# Recognizing an acidic surface on a Flavobacterium tRNA_anti-like protein

A surface that mixes charged and oily groups poses two problems at once: its carboxylates resist losing water unless they find a partner, while its nonpolar side chains favor being covered. The site considered here, on the tRNA_anti-like protein of Flavobacterium, scatters glutamates among nonpolar residues on strands and loops. The binder is a nanobody. All structures and outcomes described here are predicted by computation, and none is measured.

The target, possibly one domain of the protein: MKKSFKIGLIGLLLVAVAGYFGYRYVYHSERRDVQKEAAAFTLKALDLHQAFVANTEKANATYLEKATEVSGTVTATEGNQLILDEKVVCISQTPLTTKVGAKVTVKGRVIGYDDFLDEIKMDQCTLIP

The starting nanobody: EVQLVESGGGVVQPGRSLRLSCAASGFTLSRFATHWVRQAPGKGLEWIGNIYRNGKTNYNPSLKSLVTISRDDSTNTLYLQMNSLRAEDTAIYYCARDSYLSGYGSGPDGAGYWGKGTLVTVSS

In silico complex, binder last:
Amino acid sequence: MKKSFKIGLIGLLLVAVAGYFGYRYVYHSERRDVQKEAAAFTLKALDLHQAFVANTEKANATYLEKATEVSGTVTATEGNQLILDEKVVCISQTPLTTKVGAKVTVKGRVIGYDDFLDEIKMDQCTLIP
Amino acid sequence: EVQLVESGGGVVQPGRSLRLSCAASGFTLSRFATHWVRQAPGKGLEWIGNIYRNGKTNYNPSLKSLVTISRDDSTNTLYLQMNSLRAEDTAIYYCARDSYLSGYGSGPDGAGYWGKGTLVTVSS
Repeated sequence: MKKSFKIGLIGLLLVAVAGYFGYRYVYHSERRDVQKEAAAFTLKALDLHQAFVANTEKANATYLEKATEVSGTVTATEGNQLILDEKVVCISQTPLTTKVGAKVTVKGRVIGYDDFLDEIKMDQCTLIP
Repeated sequence: EVQLVESGGGVVQPGRSLRLSCAASGFTLSRFATHWVRQAPGKGLEWIGNIYRNGKTNYNPSLKSLVTISRDDSTNTLYLQMNSLRAEDTAIYYCARDSYLSGYGSGPDGAGYWGKGTLVTVSS
């Protein structure tokens, strides 16, 4: 059974989150084709994670919004998402065909580090042969 | 098939505590953010809180001092501990799984899978 949520703290949060993603979709990040760009960086998922943990401000300056190839072991997958090494969440525009345990390289855009969840988020991701 | 089954509801006196369970099947509970939500008679849905993949919890500020969410990965079960129950806590209590692995871009409306709920009635 599916339930719709309504007004309140949850509704306000959802509007704020949806507004943020809608703004980014409209104004800049959705017109850029990350898959046509040469990757600015190629590194392991755990090394990317360590860079953000060691100095978040420097890592933001280095990686944020950059087309990046990240290699690692798939530790979770669901539809158009996968996680590398429990630390890098990769969101794709299309389903990602892979399985838990696979060693893969993902190319996508680094969109931020969530220090509450200790995860790096990437979007526009594809698997690299 | 993804399924969530709540249990532990019933009639309870004001001031008492109650622990609800949510048995998950068809997925590993610790790989998704999961939520507790309630709906009082004639009212809208009220988010209670969630637990993320990494075990961290987030709560509705108005309920934070009264509730605790926990997860037992060995039994694939989500729990809601409620203390000092009041008549206004009478509701159907649901557990729900987020559509996103880390809860990114989601909240209760992002939940794709819901249990049928368990009724809690706080009354003498």

Numbering is sequential along each chain and follows no antibody scheme. Initially, the binder's Tyr52 and Lys56, in CDR2, meet target Phe116, while Leu101, in CDR3, lies across the target's strands. Binder Arg53 forms salt bridges with target Glu86 and Glu119, and binder Arg97 with Glu78. Each mutant is made from, and compared with, the current lead, which at first is this starting design.

## Tyrosine 52 to glutamate

The modelled interaction gets weaker when tyrosine 52 becomes glutamate. The tyrosine rests against target Phe116 and Leu117, whereas the mutant cannot be placed reliably. A carboxylate is probably a poor substitute for a ring beside these nonpolar residues.

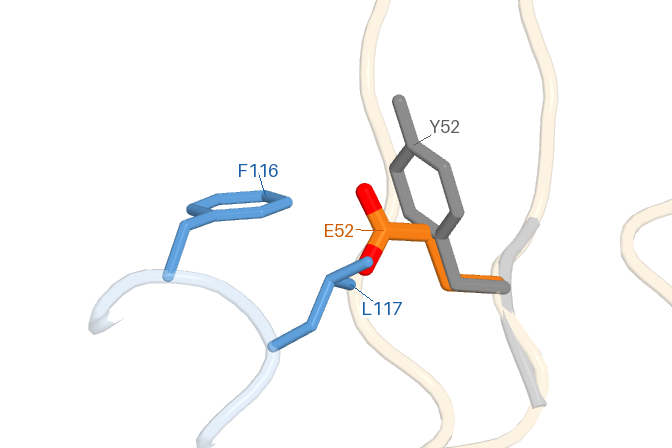
Tyrosine 52 (gray) to glutamate (orange), superimposed on the earlier pose, with target Phe116 and Leu117 in blue. Dashes in these pictures mark polar contacts in a single prediction; the discussion ignores those that don't recur across predictions.

## Leucine 101 to glutamine

Swapping leucine 101 to glutamine gives a poorer predicted binder. The leucine touches target Ala76 through Glu78 and Gln81 through Ile83, and makes a backbone hydrogen bond to Gln81. The mutant's pose is uncertain, but an amide probably costs more to bury here than a branched hydrocarbon does.

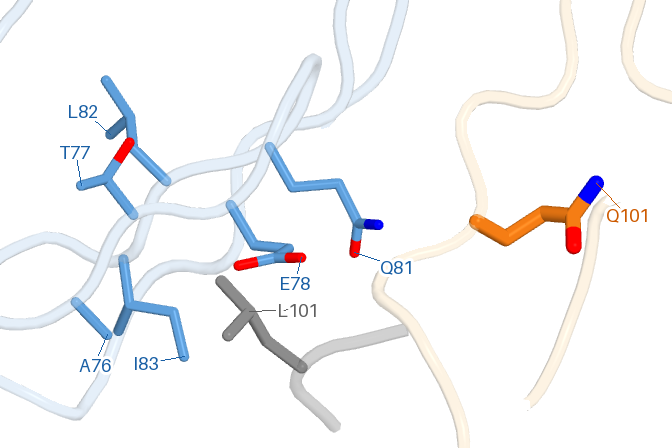
Leucine 101 to glutamine, superimposed on the earlier pose, with target Ala76 through Glu78 and Gln81 through Ile83.

## Serine 99 to tyrosine

Changing serine 99 to tyrosine leaves predicted binding about the same. This CDR3 serine only grazes target Glu78 and Gln81, and without a dependable pose for the mutant, the ring's contacts are unknown. Serine stays.

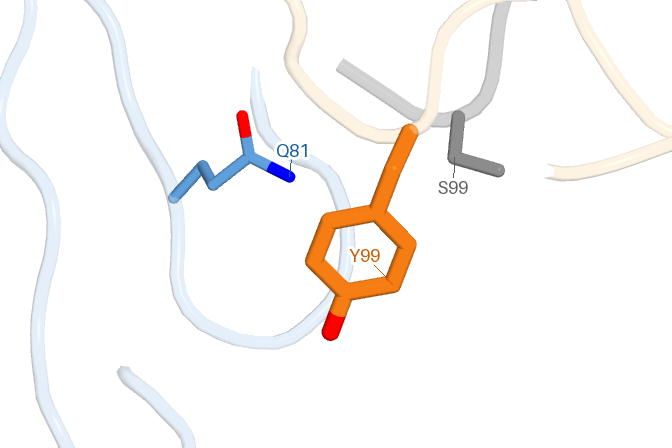
Serine 99 to tyrosine, with target Gln81.

## Arginine 31 to tyrosine

With arginine 31 swapped to tyrosine, the modelled interaction is essentially unchanged. In CDR1, the arginine brushes target Thr75 and Ala76; the tyrosine hydrogen-bonds to the Thr75 backbone and leans on Ala76. As the binder repositions, its Arg53 gains a hydrogen bond to the backbone of target Glu86, and its Asn54 meets Leu117. These added contacts bring no evident net benefit, and the swap is dropped.

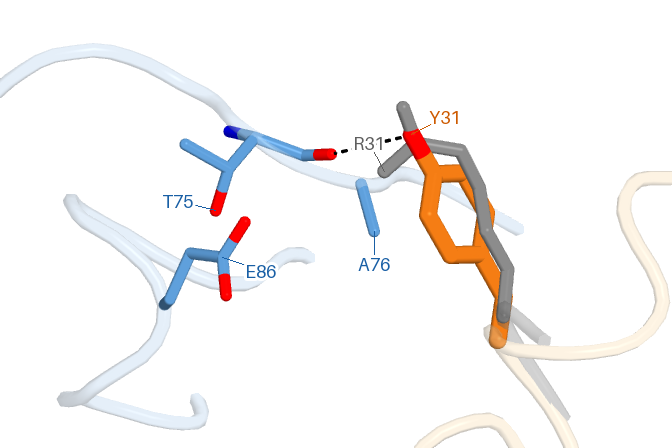
Arginine 31 to tyrosine, with target Thr75, Ala76 and Glu86.

## Tyrosine 52 to phenylalanine

Tyrosine 52 to phenylalanine yields a comparable predicted binder. Although the pose moves, either ring covers target Phe116 and Leu117. Together with the glutamate mutant, this suggests that the ring matters and its hydroxyl is dispensable. The current lead keeps tyrosine.

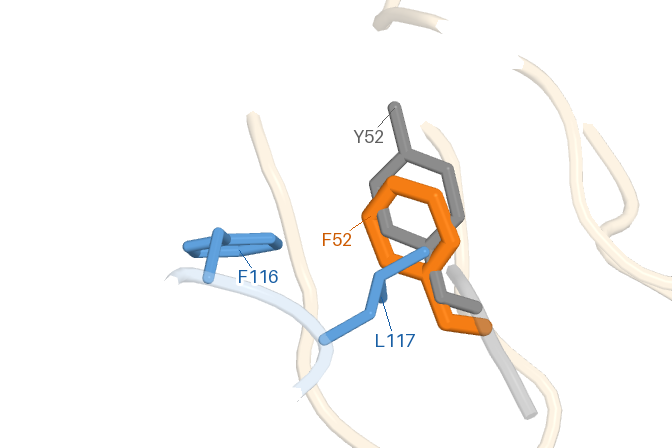
Tyrosine 52 to phenylalanine, with target Phe116 and Leu117.

## Asparagine 58 to arginine

The modelled interaction gets stronger on swapping asparagine 58 to arginine. The CDR2 asparagine has no consistent partner, but in an adjusted pose the longer arginine lies against target Phe116. Its flat, positive guanidinium group suits an aromatic ring and may also complement the acidic site. This mutant becomes the current lead.

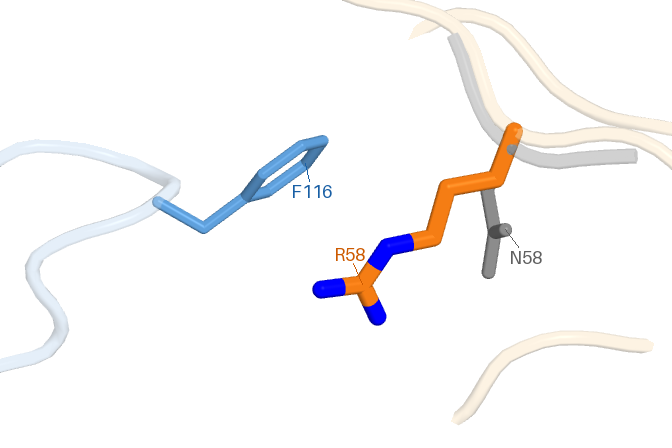
Asparagine 58 to arginine, with target Phe116.

## Alanine 111 to serine

Alanine 111 to serine makes a better predicted binder. Neither residue at this CDR3 position holds a contact with the target, but the binder resettles and its Ser99 gains a backbone hydrogen bond to target Gln81. The new hydroxyl may act indirectly, through the shape of the loop. Ser111 is carried forward.

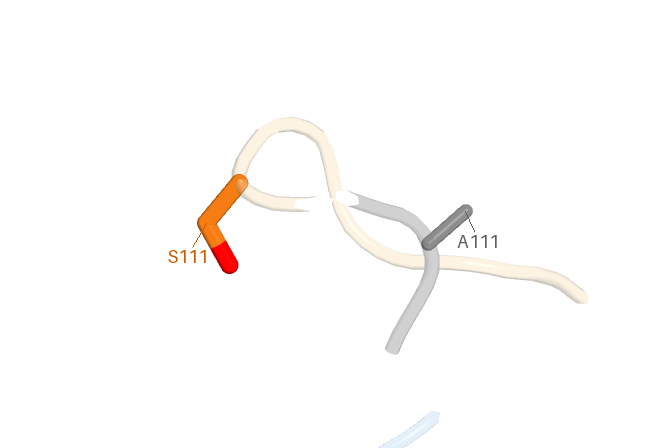
Alanine 111 to serine, with the previous binder superimposed on the new pose and no target residue near enough to show.

## Alanine 33 to threonine

Replacing alanine 33 with threonine strengthens the modelled interaction. The pose changes, yet neither side chain steadily engages the target, so the contacts offer no explanation. The branched threonine might influence how CDR1 sits. It joins the current lead.

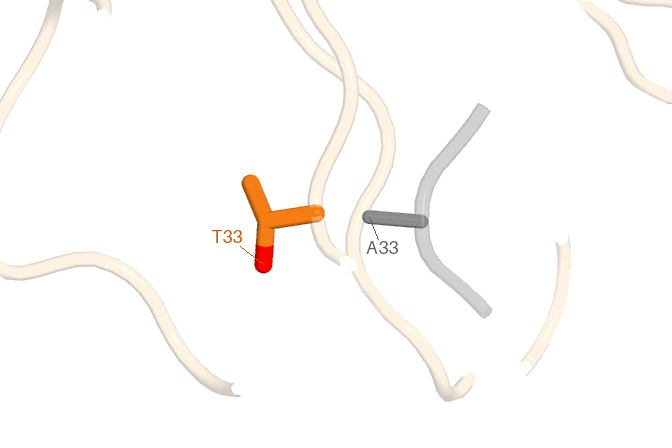
Alanine 33 to threonine, with no target residue near enough to show.

## Aspartate 109 to glycine

Predicted binding holds roughly level when aspartate 109 becomes glycine. Neither has a lasting target contact, and this part of CDR3 appears to tolerate losing a charge and gaining flexibility. The aspartate is retained.

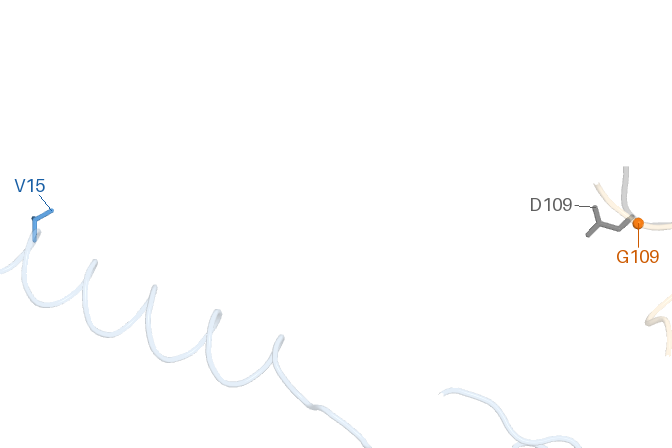
Aspartate 109 to glycine, with target Val15.

## Glycine 107 to serine

Glycine 107 to serine makes little difference to the modelled interaction. This CDR3 position lacks a regular target partner before and after, so the added hydroxyl apparently has little to do. Glycine remains.

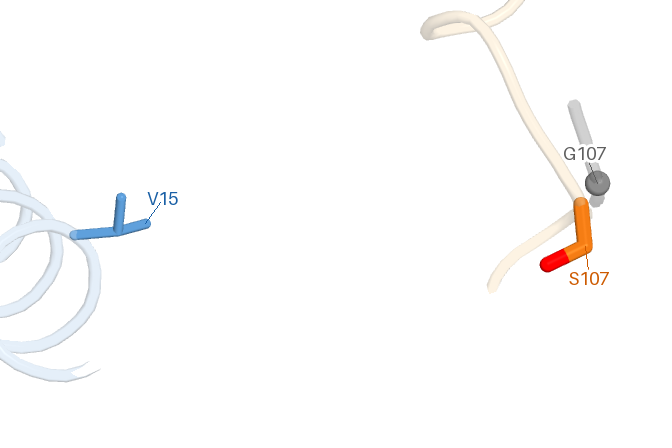
Glycine 107 to serine, with target Val15.

## Tyrosine 100 to glutamine

The tyrosine 100 to glutamine mutant is a poorer predicted binder. In the current lead, this CDR3 ring presses against target Ile91; glutamine merely skims Gln81. The pose alters, and binder Ser99 loses its backbone hydrogen bond to Gln81. Binder Arg53 regains the salt bridge to target Glu119 seen at the start, but that seems insufficient to offset the losses.

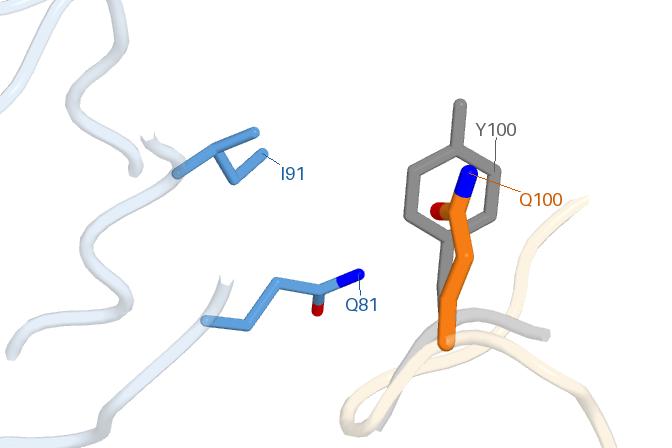
Tyrosine 100 to glutamine, with target Gln81 and Ile91.

## Serine 106 to glutamate

When serine 106 is swapped to glutamate, the modelled interaction gets stronger. Neither residue makes a persistent target contact, which leaves the gain unexplained. It does show that a negative charge can be accommodated in this part of CDR3, despite the acidic site. Glu106 enters the current lead.

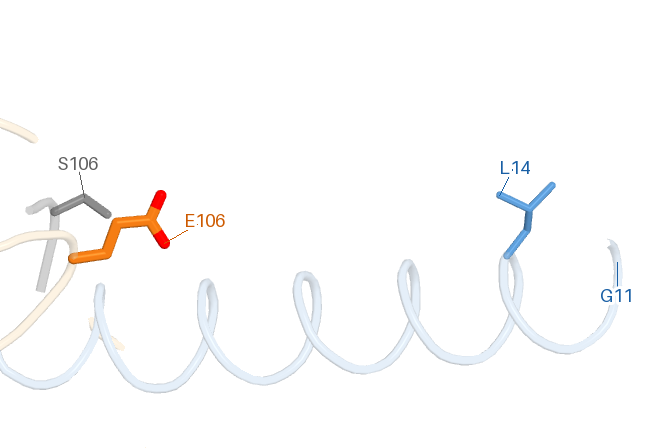
Serine 106 to glutamate, with target Gly11 and Leu14.

## Phenylalanine 32 to tyrosine

Phenylalanine 32 to tyrosine weakens the modelled interaction. Both CDR1 rings sit against target Glu78, and tyrosine adds a hydrogen bond to it, while binder Arg53 picks up the salt bridge to target Glu119. These contacts do not account for the loss. Possibly the new hydrogen bond fails to repay the cost of stripping water from its two partners.

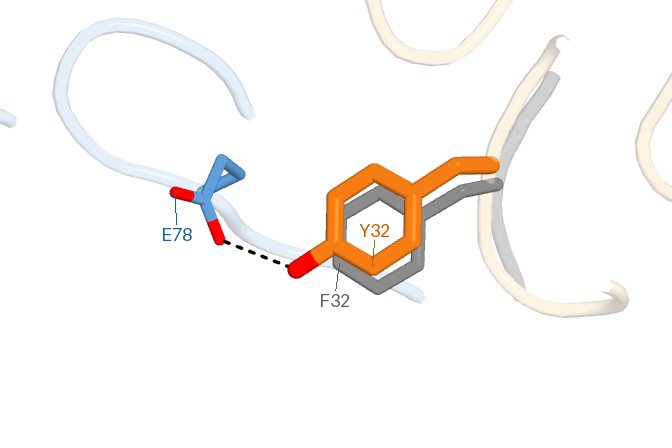
Phenylalanine 32 to tyrosine, with target Glu78.

## Arginine 58 to glutamate

Swapping arginine 58 to glutamate produces a far poorer predicted binder. The position loses its contact with target Phe116 and the binder moves, although its Arg53 again pairs with target Glu119. The reversal probably both removes a good partner for the ring and brings a like charge toward the acidic surface.

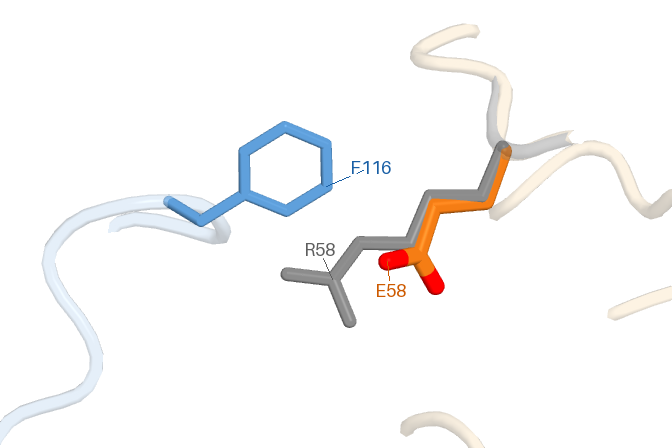
Arginine 58 to glutamate, with target Phe116 and the previous binder superimposed on the new pose.

## Threonine 57 to valine

The modelled interaction is much the same after threonine 57 becomes valine. These similarly shaped side chains both make only glancing contact with target Phe116, suggesting that the hydroxyl matters little at this CDR2 position. Threonine stays.

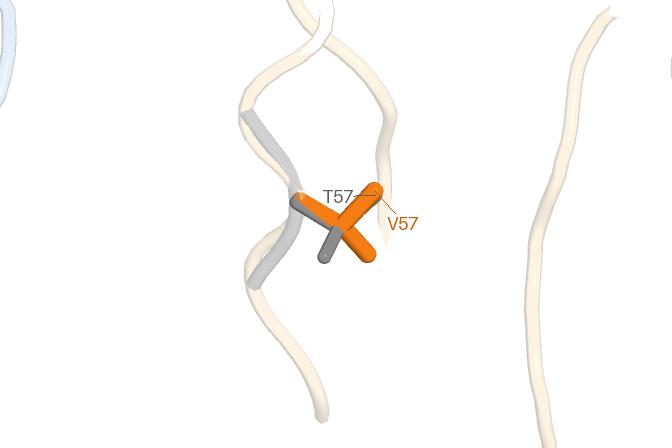
Threonine 57 to valine, with the previous binder superimposed on the new pose and no target residue near enough to show.

## Arginine 58 to alanine

Arginine 58 to alanine gives a weaker modelled interaction. The short methyl group does not maintain arginine's contact with target Phe116. Asparagine and alanine both trail arginine, and glutamate trails it by a wide margin, which suggests that reach and charge each contribute.

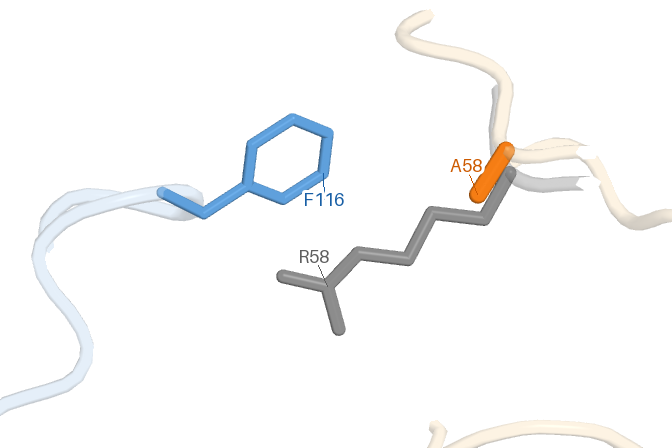
Arginine 58 to alanine, with target Phe116.

## Tyrosine 100 to threonine

With tyrosine 100 swapped to threonine, the modelled interaction gets much weaker. The current lead's ring spans target Gln81 and Ile91, whereas threonine scarcely reaches Gln81, and binder Ser99 again loses its backbone hydrogen bond. New contacts from binder Arg53, Leu101 and Tyr104 to target Glu119, Leu82 and Lys121, respectively, do not compensate. Both replacements at this position suggest that the large ring covers the strands while helping to position the neighboring backbone.

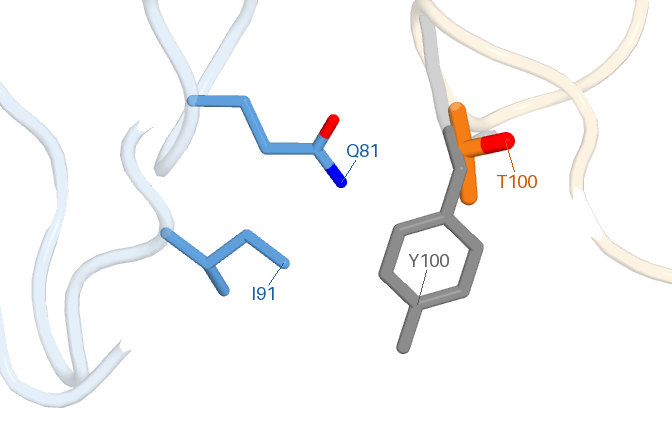
Tyrosine 100 to threonine, with target Gln81 and Ile91.

## The resulting design

The best design overall combines asparagine 58 to arginine, alanine 111 to serine, alanine 33 to threonine and serine 106 to glutamate. It is a far better predicted binder than the starting nanobody, and its interface is modelled with moderate confidence.

Its sequence: EVQLVESGGGVVQPGRSLRLSCAASGFTLSRFTTHWVRQAPGKGLEWIGNIYRNGKTRYNPSLKSLVTISRDDSTNTLYLQMNSLRAEDTAIYYCARDSYLSGYGEGPDGSGYWGKGTLVTVSS

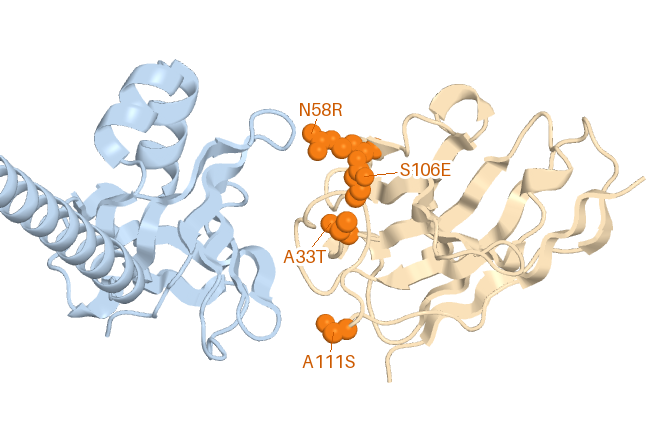
The whole final complex, with the target in pale blue, the binder in pale orange and side chains that differ from the start as orange spheres.

## What this target wants from a binder

At the target's Phe116 and Leu117 loop, the predictions favor an aromatic ring at binder position 52, either tyrosine or phenylalanine, and arginine at 58. Across the strands, they favor the large ring of binder Tyr100 over Gln81 and Ile91, nonpolar Leu101 beside it, and phenylalanine rather than tyrosine at 32, against target Glu78.

Polar contacts complete the modelled interface. Binder Arg53 and Arg97 pair with target Glu86 and Glu78, respectively. Binder Lys56 hydrogen-bonds to the backbone of target Phe116, and binder Ser102 to Glu119, while Ser99 and Leu101 make backbone hydrogen bonds to target Gln81. No swap tests these bonds in isolation. Outside the direct contacts, the predictions also prefer Thr33, Glu106 and Ser111 in the binder, for reasons that remain uncertain.

They disfavor glutamate at binder positions 52 and 58, short side chains at 58, smaller polar residues at 100 and an amide at 101. An extra hydrogen bond or salt bridge is by itself an unreliable guide to predicted binding here, and preserving close contact with the target's nonpolar side chains appears to matter more.